Editing a minibinder against a YmaF family protein

The target, a YmaF family protein from Bacillales: MKKGKHSLKKAHLSQTTDRFQHRMSGNTSINVGHRHRFRNLTDRFIPGIGTHRHSFNGITQVADGHRHRYSGITGAAINGQGPRHFHRFRQMTQFADGHRHLLSGRTSVPIRVSGSTLHRHGIIIENIKRM

The starting binder: SDDDRMWALQQAILAAAEADDPRAALRAARALRRLARRSDSPMAKPSLKVARKHTRDFFREYRARRRGRGGRGRRSDEELEEEMEEEEEEEE

Predicted structure:
Amino acid sequence: MKKGKHSLKKAHLSQTTDRFQHRMSGNTSINVGHRHRFRNLTDRFIPGIGTHRHSFNGITQVADGHRHRYSGITGAAINGQGPRHFHRFRQMTQFADGHRHLLSGRTSVPIRVSGSTLHRHGIIIENIKRM
Amino acid sequence: SDDDRMWALQQAILAAAEADDPRAALRAARALRRLARRSDSPMAKPSLKVARKHTRDFFREYRARRRGRGGRGRRSDEELEEEMEEEEEEEE
């Protein structure tokens, strides 16, 4: 039994799950006289043959006194799979307050966003803005 | 590829909802389920989960509009309702 090594496995798993993500932001479609802003990061990496995708889940910002949850899967990687790639997304929000909105756009290029593993390394995000 | 097809079928469900066409949504959801069940892709289960949420929300919205118009009574409407209920009861 390898009981003495469980903490090393836990740290290793944290490093492998805190990979690159993509920023998602914008406004939903207008419906019922209003729209919602959204800002999020893509979620689970979904591997494929010659490409990949991400799941995403979130909640819009408040507008007209309510919010909408949303979830979906991005399109395949566009512009290869390197540091300059991005994804499309297009999905309806979930039902709230009697209606739904269309949520669509393109993600950012990859950014490195960390939970506990990467915050010790001074978040790399400030180097993504290439001047 | 099967992943491209699964994503396209999810987009077809969305397009059916935008067109207020529950029969088109049913066709796309059934096709997605057949493809995902025979696929070993990591995308299969997430695709089914997303499709289930969206079809349920669309069918709820569709029914609400029909009740506002007072519209039960045609046999094709009853058949459609049965198919929507069957789809909502399907498991992954």
């Amino acid at each position: 039994m390898k009981k003495g090594k469980h903490s090393l496995k836990k740290a290793h798993l944290s490093q492998t799950t805190d990979r690159f993500q993509h920023r998602m932001s914008g406004n939903t479609s207008i419906n019922v006289g209003h729209r919602h802003r959204f800002r999020n990061l893509t979620d689970r990496f979904i591997p494929g043959i010659g490409t990949h995708r991400h799941s995403f889940n979130g909640i819009t910002q408040v507008a007209d006194g309510h919010r909408h949850r949303y979830s979906g899967i991005t399109g395949a990687a566009i512009n290869g799979q390197g540091p300059r790639h991005f994804h499309r997304f297009r999905q309806m929000t979930q039902f709230a307050d009697g209606h739904r909105h269309l949520l669509s756009g393109r993600t950012s290029v990859p950014i490195r966003v960390s939970g506990s593993t990467l915050h010790r390394h001074g978040i790399i995000i400030e180097n993504i803005k290439r001047m | 590829s099967d992943d491209d097809r699964m994503w396209a079928l999810q987009q077809a469900i969305l397009a059916a909802a935008e067109a207020d066409d529950p029969r088109a949504a049913l066709r796309a959801a059934r096709a997605l389920r057949r493809l995902a069940r025979r696929s070993d892709s990591p995308m299969a289960k997430p695709s089914l989960k997303v499709a289930r949420k969206h079809t349920r929300d669309f069918f709820r919205e569709y029914r609400a509009r029909r009740r506002g118009r007072g519209g039960r009574g045609r046999r094709s409407d009853e058949e459609l309702e049965e198919e929507m209920e069957e789809e909502e009861e399907e498991e992954e």

All structures and binding changes here are computed predictions, not measurements.

What happens when the binder takes P42Y+P46W+H54Y+R60L? The mutant ranks far worse, with no reliable bound structure. Originally, the prolines rest on the target's P47 and I46, H54 hydrogen-bonds to its Q91 and S71 backbone, and R60 grazes its F95. The larger rings may crowd the interface, but no single edit can be blamed.

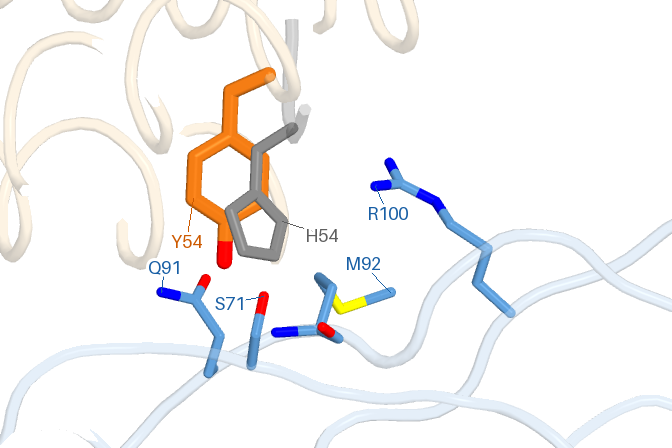
H54Y, laid onto the earlier design's pose near target S71, Q91, M92 and R100, with the old side chain gray, the new one orange and target residues blue. In every panel, a dashed line is a polar contact in that particular model; the text goes by what most predictions agree on, which may be fewer bonds.

How does M43F, in the binder's third helix, fare? It is predicted to bind more weakly. Both side chains lie against target I46, R53 and I73, but binder W7 now loses I73, and Q11 its hydrogen bond to the target's R90 backbone. A rigid ring may fit less easily than flexible methionine.

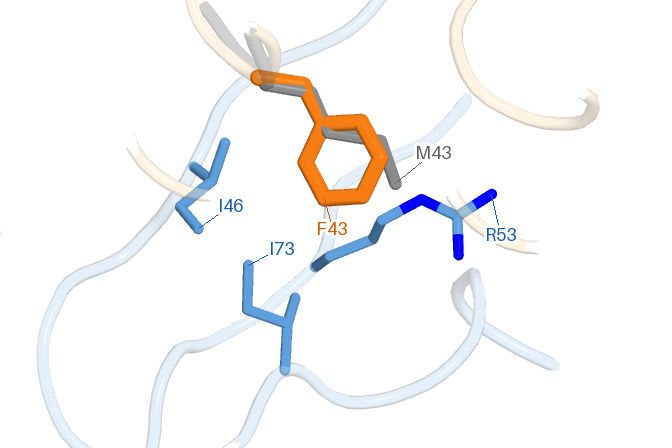
M43F with target I46, R53 and I73, the old binder laid onto the new pose.

And R60H, farther along that helix? The ranking hardly moves. Arginine only brushes target F95 and histidine makes no lasting contact, so this position seems to contribute little.

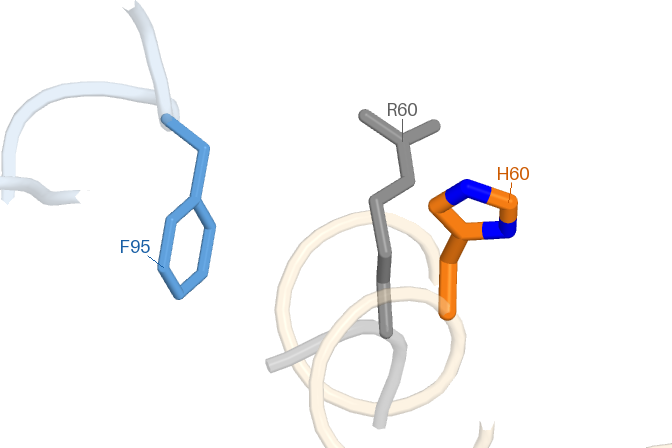
R60H beside target F95.

What does L14F do in the first helix? Predicted binding stays about the same. Leucine meets target R90, M92 and L102, while phenylalanine meets Q91 and M92. Binder A17 gains a backbone hydrogen bond to target R100, perhaps offsetting the lost salt bridges from binder E18 to R90 and E61 to R100.

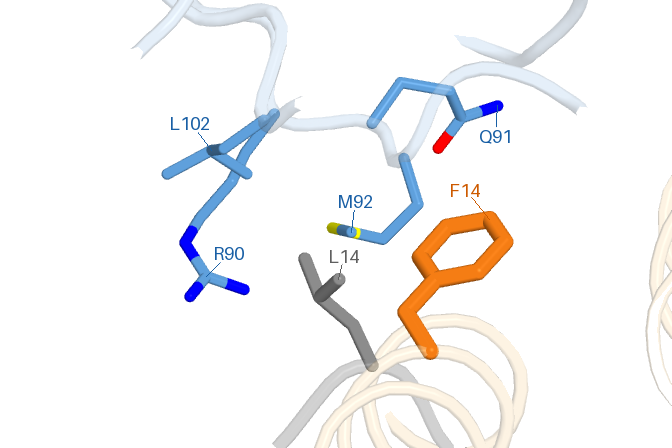
L14F among target R90, Q91, M92 and L102.

What about W7N+M43L+D57V+E61Y? This mutant ranks far worse and cannot be placed confidently. In the starting design, W7 covers target R53 and I73 to G75, M43 sits alongside, and D57 and E61 engage target F95 and R100. Giving up the broad tryptophan ring is a plausible cost, though the edits cannot be separated.

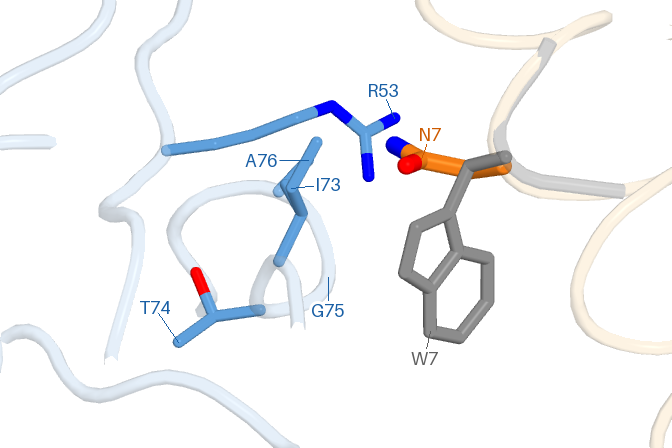
W7N, laid onto the earlier design's pose near target R53 and I73 to A76.

How does the binder respond to D57G? Its rank is essentially unchanged. Aspartate hydrogen-bonds to the target's F95 backbone and lies against F95 and R100, whereas glycine scarcely reaches F95. Those side-chain contacts appear dispensable.

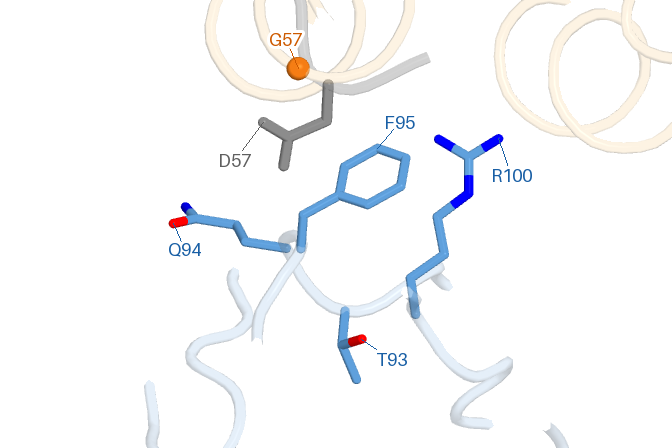
D57G near target T93, Q94, F95 and R100.

Where does S47E leave the design? It is predicted to bind far more weakly, and no dependable pose emerges. Serine only skims target I73, so lost contacts explain little. A longer, charged side chain may be hard to accommodate beside that hydrophobic strand residue.

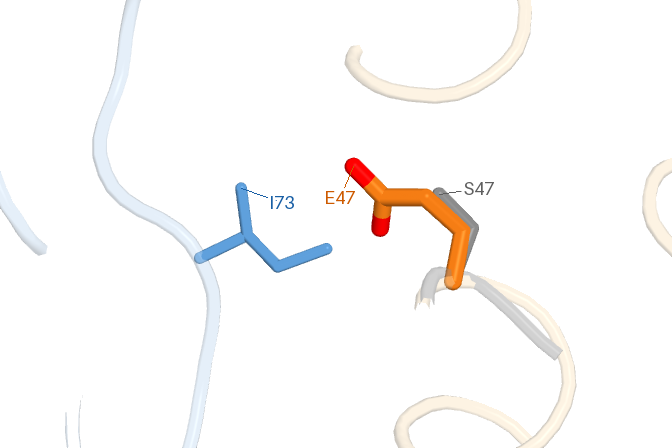
S47E, laid onto the earlier design's pose beside target I73.

What comes of reversing a binder charge with K53E? The mutant ranks level with the starting design, still the running best. Lysine lightly touches target N57, S71 and Q94, and glutamate hydrogen-bonds to S71. The sign of the charge seems unimportant among these uncharged polar neighbors.

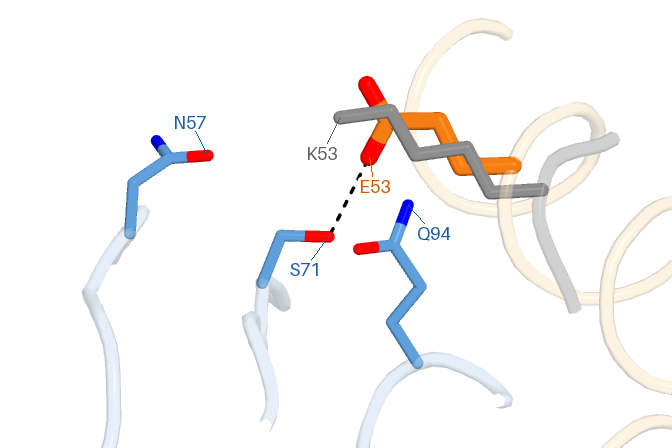
K53E near target N57, S71 and Q94.

How does D3M, near the binder's N-terminus, turn out? It ranks worse. Methionine settles against target P47, G48 and R53, which aspartate only grazes, while binder V50 loses target I73. The added packing may not repay that loss, or the removal of a negative charge near arginine.

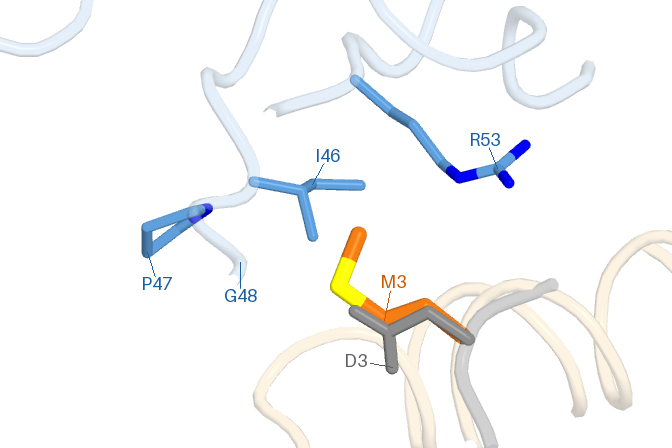
D3M near target I46, P47, G48 and R53.

And next door, D4Y? Predicted binding is far weaker, with no trustworthy pose. Aspartate forms a salt bridge with target R53 that bulky, neutral tyrosine cannot replace, which suggests this charge pair helps anchor the first helix.

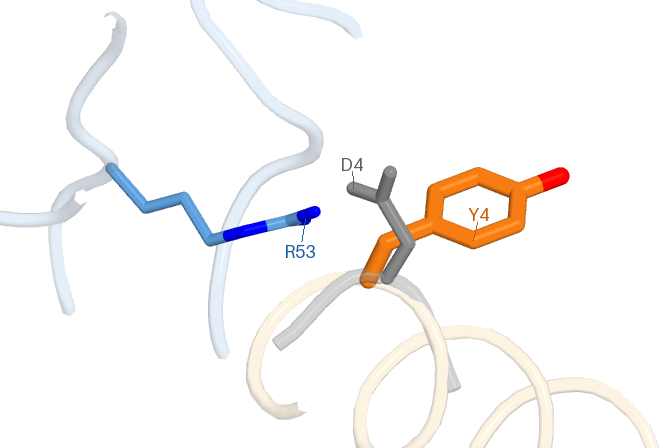
D4Y, laid onto the earlier design's pose beside target R53.

What does L14M bring? The mutant is predicted to bind more tightly and becomes the running best. Methionine trades leucine's contacts with target R90 and L102 for Q91, keeping M92. Binder K53 gains a hydrogen bond to target N57, while the E18 and E61 salt bridges disappear. Phenylalanine reaches the same partners without benefit, so methionine's flexibility may make the difference.

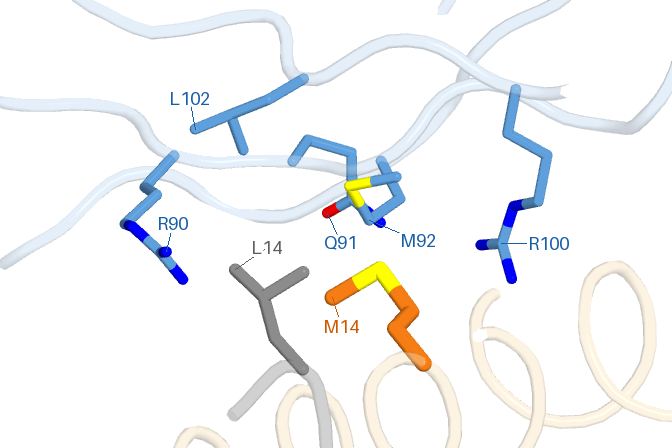
L14M among target R90, Q91, M92, R100 and L102.

With M14 in place, how does D3E+A17Y+K53L+D57Q do? It ranks worse than the running best. Binder E3 stays peripheral, but Y17 lies against target M92 and hydrogen-bonds to R100, which alanine hardly reaches. L53 swaps the bond to target N57 for packing on Q94, and Q57 keeps aspartate's bond to the F95 backbone. Binder H54 loses its bond to the target's S71 backbone, a possible cost, though the contacts do not settle the cause.

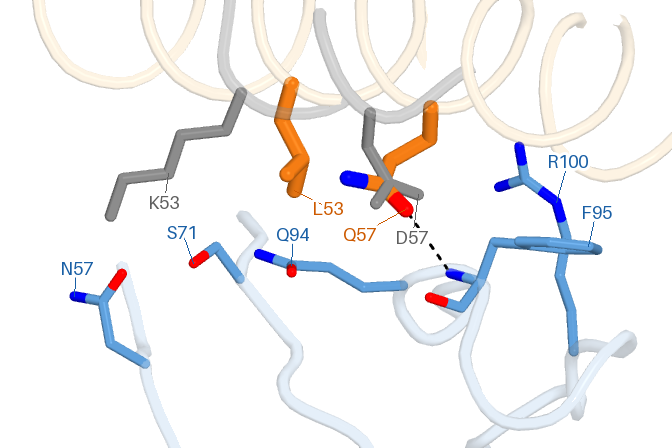
D57Q and K53L near target N57, S71, Q94, F95 and R100.

What about W7Y+Q10H+K53I+D57S, also built on L14M? This mutant ranks better and takes over as the running best. In the parent, W7 engages target I73 and Q10 only brushes it. Now Y7 lies across target R53, T74 and G75, hydrogen-bonding to the G75 backbone, while H10 covers G72 and I73.

In the third helix, I53 gives up the bond to target N57 and nestles against S71 and Q94. S57 keeps the F95 backbone bond and adds one to R100. Binder A17 and E18 also reach target M92, and E18 regains its salt bridge with R90. The two rings may cover the target more fully than tryptophan alone, but the credit belongs to the whole set.

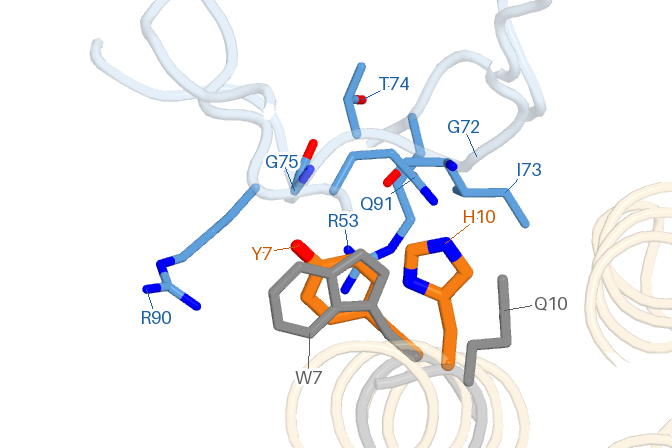
W7Y and Q10H near target R53, G72 to G75, R90 and Q91.

How does M43F behave in this new background? It is predicted to bind far more weakly. Phenylalanine adds target I46 to methionine's R53 and I73, yet binder H10 loses target G72 and I73, and A17 loses M92. As before, the ring seems to unsettle the first helix.

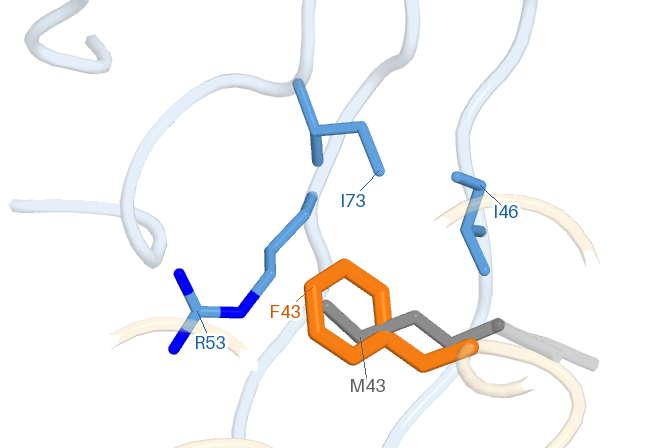
M43F with target I46, R53 and I73.

What follows from Y7Q+Q11D+R60M+A64V? The mutant ranks far worse. Binder Q7 hydrogen-bonds to target R53 but abandons tyrosine's hold on T74 and G75, and the salt bridge from binder D4 vanishes. D11 and M60 lose their predecessors' faint contacts, while V64 touches target F95 just as alanine does. Changes in the first helix are the likelier cause, though none is isolated.

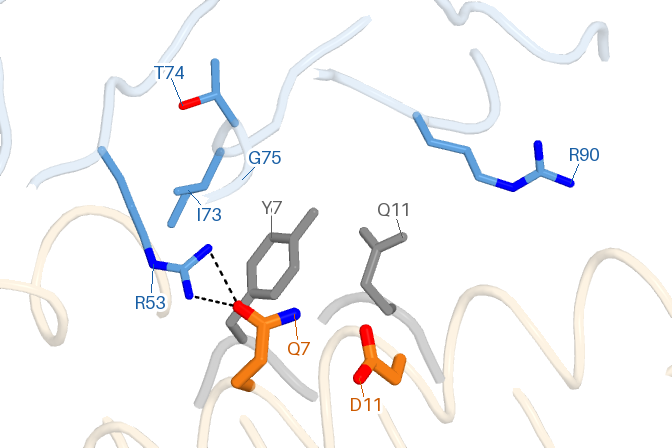
Y7Q and Q11D near target R53, I73 to G75 and R90.

What does shortening one side chain with Q11N do? Predicted binding becomes far weaker. Glutamine only grazes target R90 here, and asparagine has no persistent contact. However, binder H10 comes off target G72 and I73, and A17 off M92. Glutamine may help seat the helix, and asparagine is less suited to helices generally.

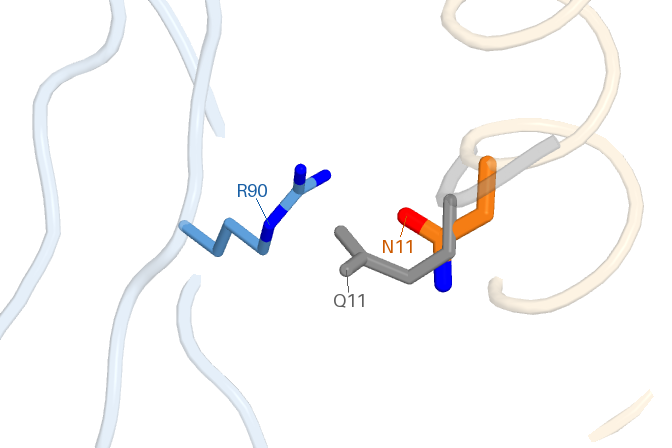
Q11N beside target R90.

And D3E+Y7M+M14I+E18G? It ranks worse, leaving the running best in place. Binder E3 makes no lasting contact, M7 touches target I73 instead of tyrosine's partners, and I14 keeps M92 but loses Q91. G18 cannot form the salt bridge to target R90, and binder H10 again loses its packing. These losses plausibly add up, and glycine may also loosen the helix.

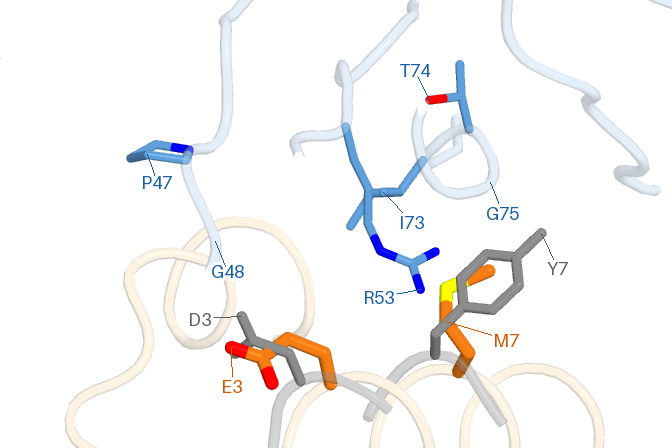
Y7M and D3E near target P47, G48, R53 and I73 to G75.

The overall best carries L14M together with W7Y+Q10H+K53I+D57S. It ranks far better than the start, and its interface is predicted with confidence.

Its sequence: SDDDRMYALHQAIMAAAEADDPRAALRAARALRRLARRSDSPMAKPSLKVARIHTRSFFREYRARRRGRGGRGRRSDEELEEEMEEEEEEEE

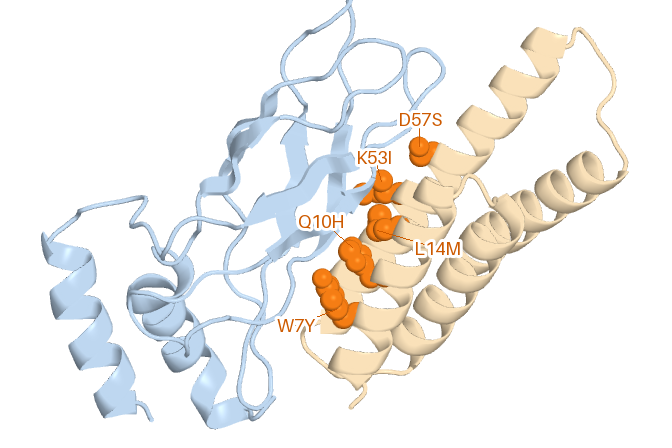
The final complex, with the target pale blue, the binder pale orange and side chains that differ from the start as orange spheres.

So what does this target want? In the binder's first helix, the predictions favor aspartate at 4 against target R53, an aromatic ring at 7 over T74 and G75, glutamine at 11, and flexible methionine at 14 against Q91 and M92. The best design also sets H10 on target G72 and I73 and pairs E18 with R90, although neither is tested alone.

In the third helix, they favor methionine at 43 and small serine at 47, both near target I73. The best design keeps H54 hydrogen-bonded to target S71 and Q91, with I53, S57 and E61 along the patch formed by Q94, F95 and R100. Binder positions 53, 57 and 60 each tolerate a single edit in the starting design.

The predictions argue against methionine at 3, tyrosine at 4, asparagine at 11, phenylalanine at 43 and glutamate at 47, and against gaining local contacts at the expense of the fit elsewhere.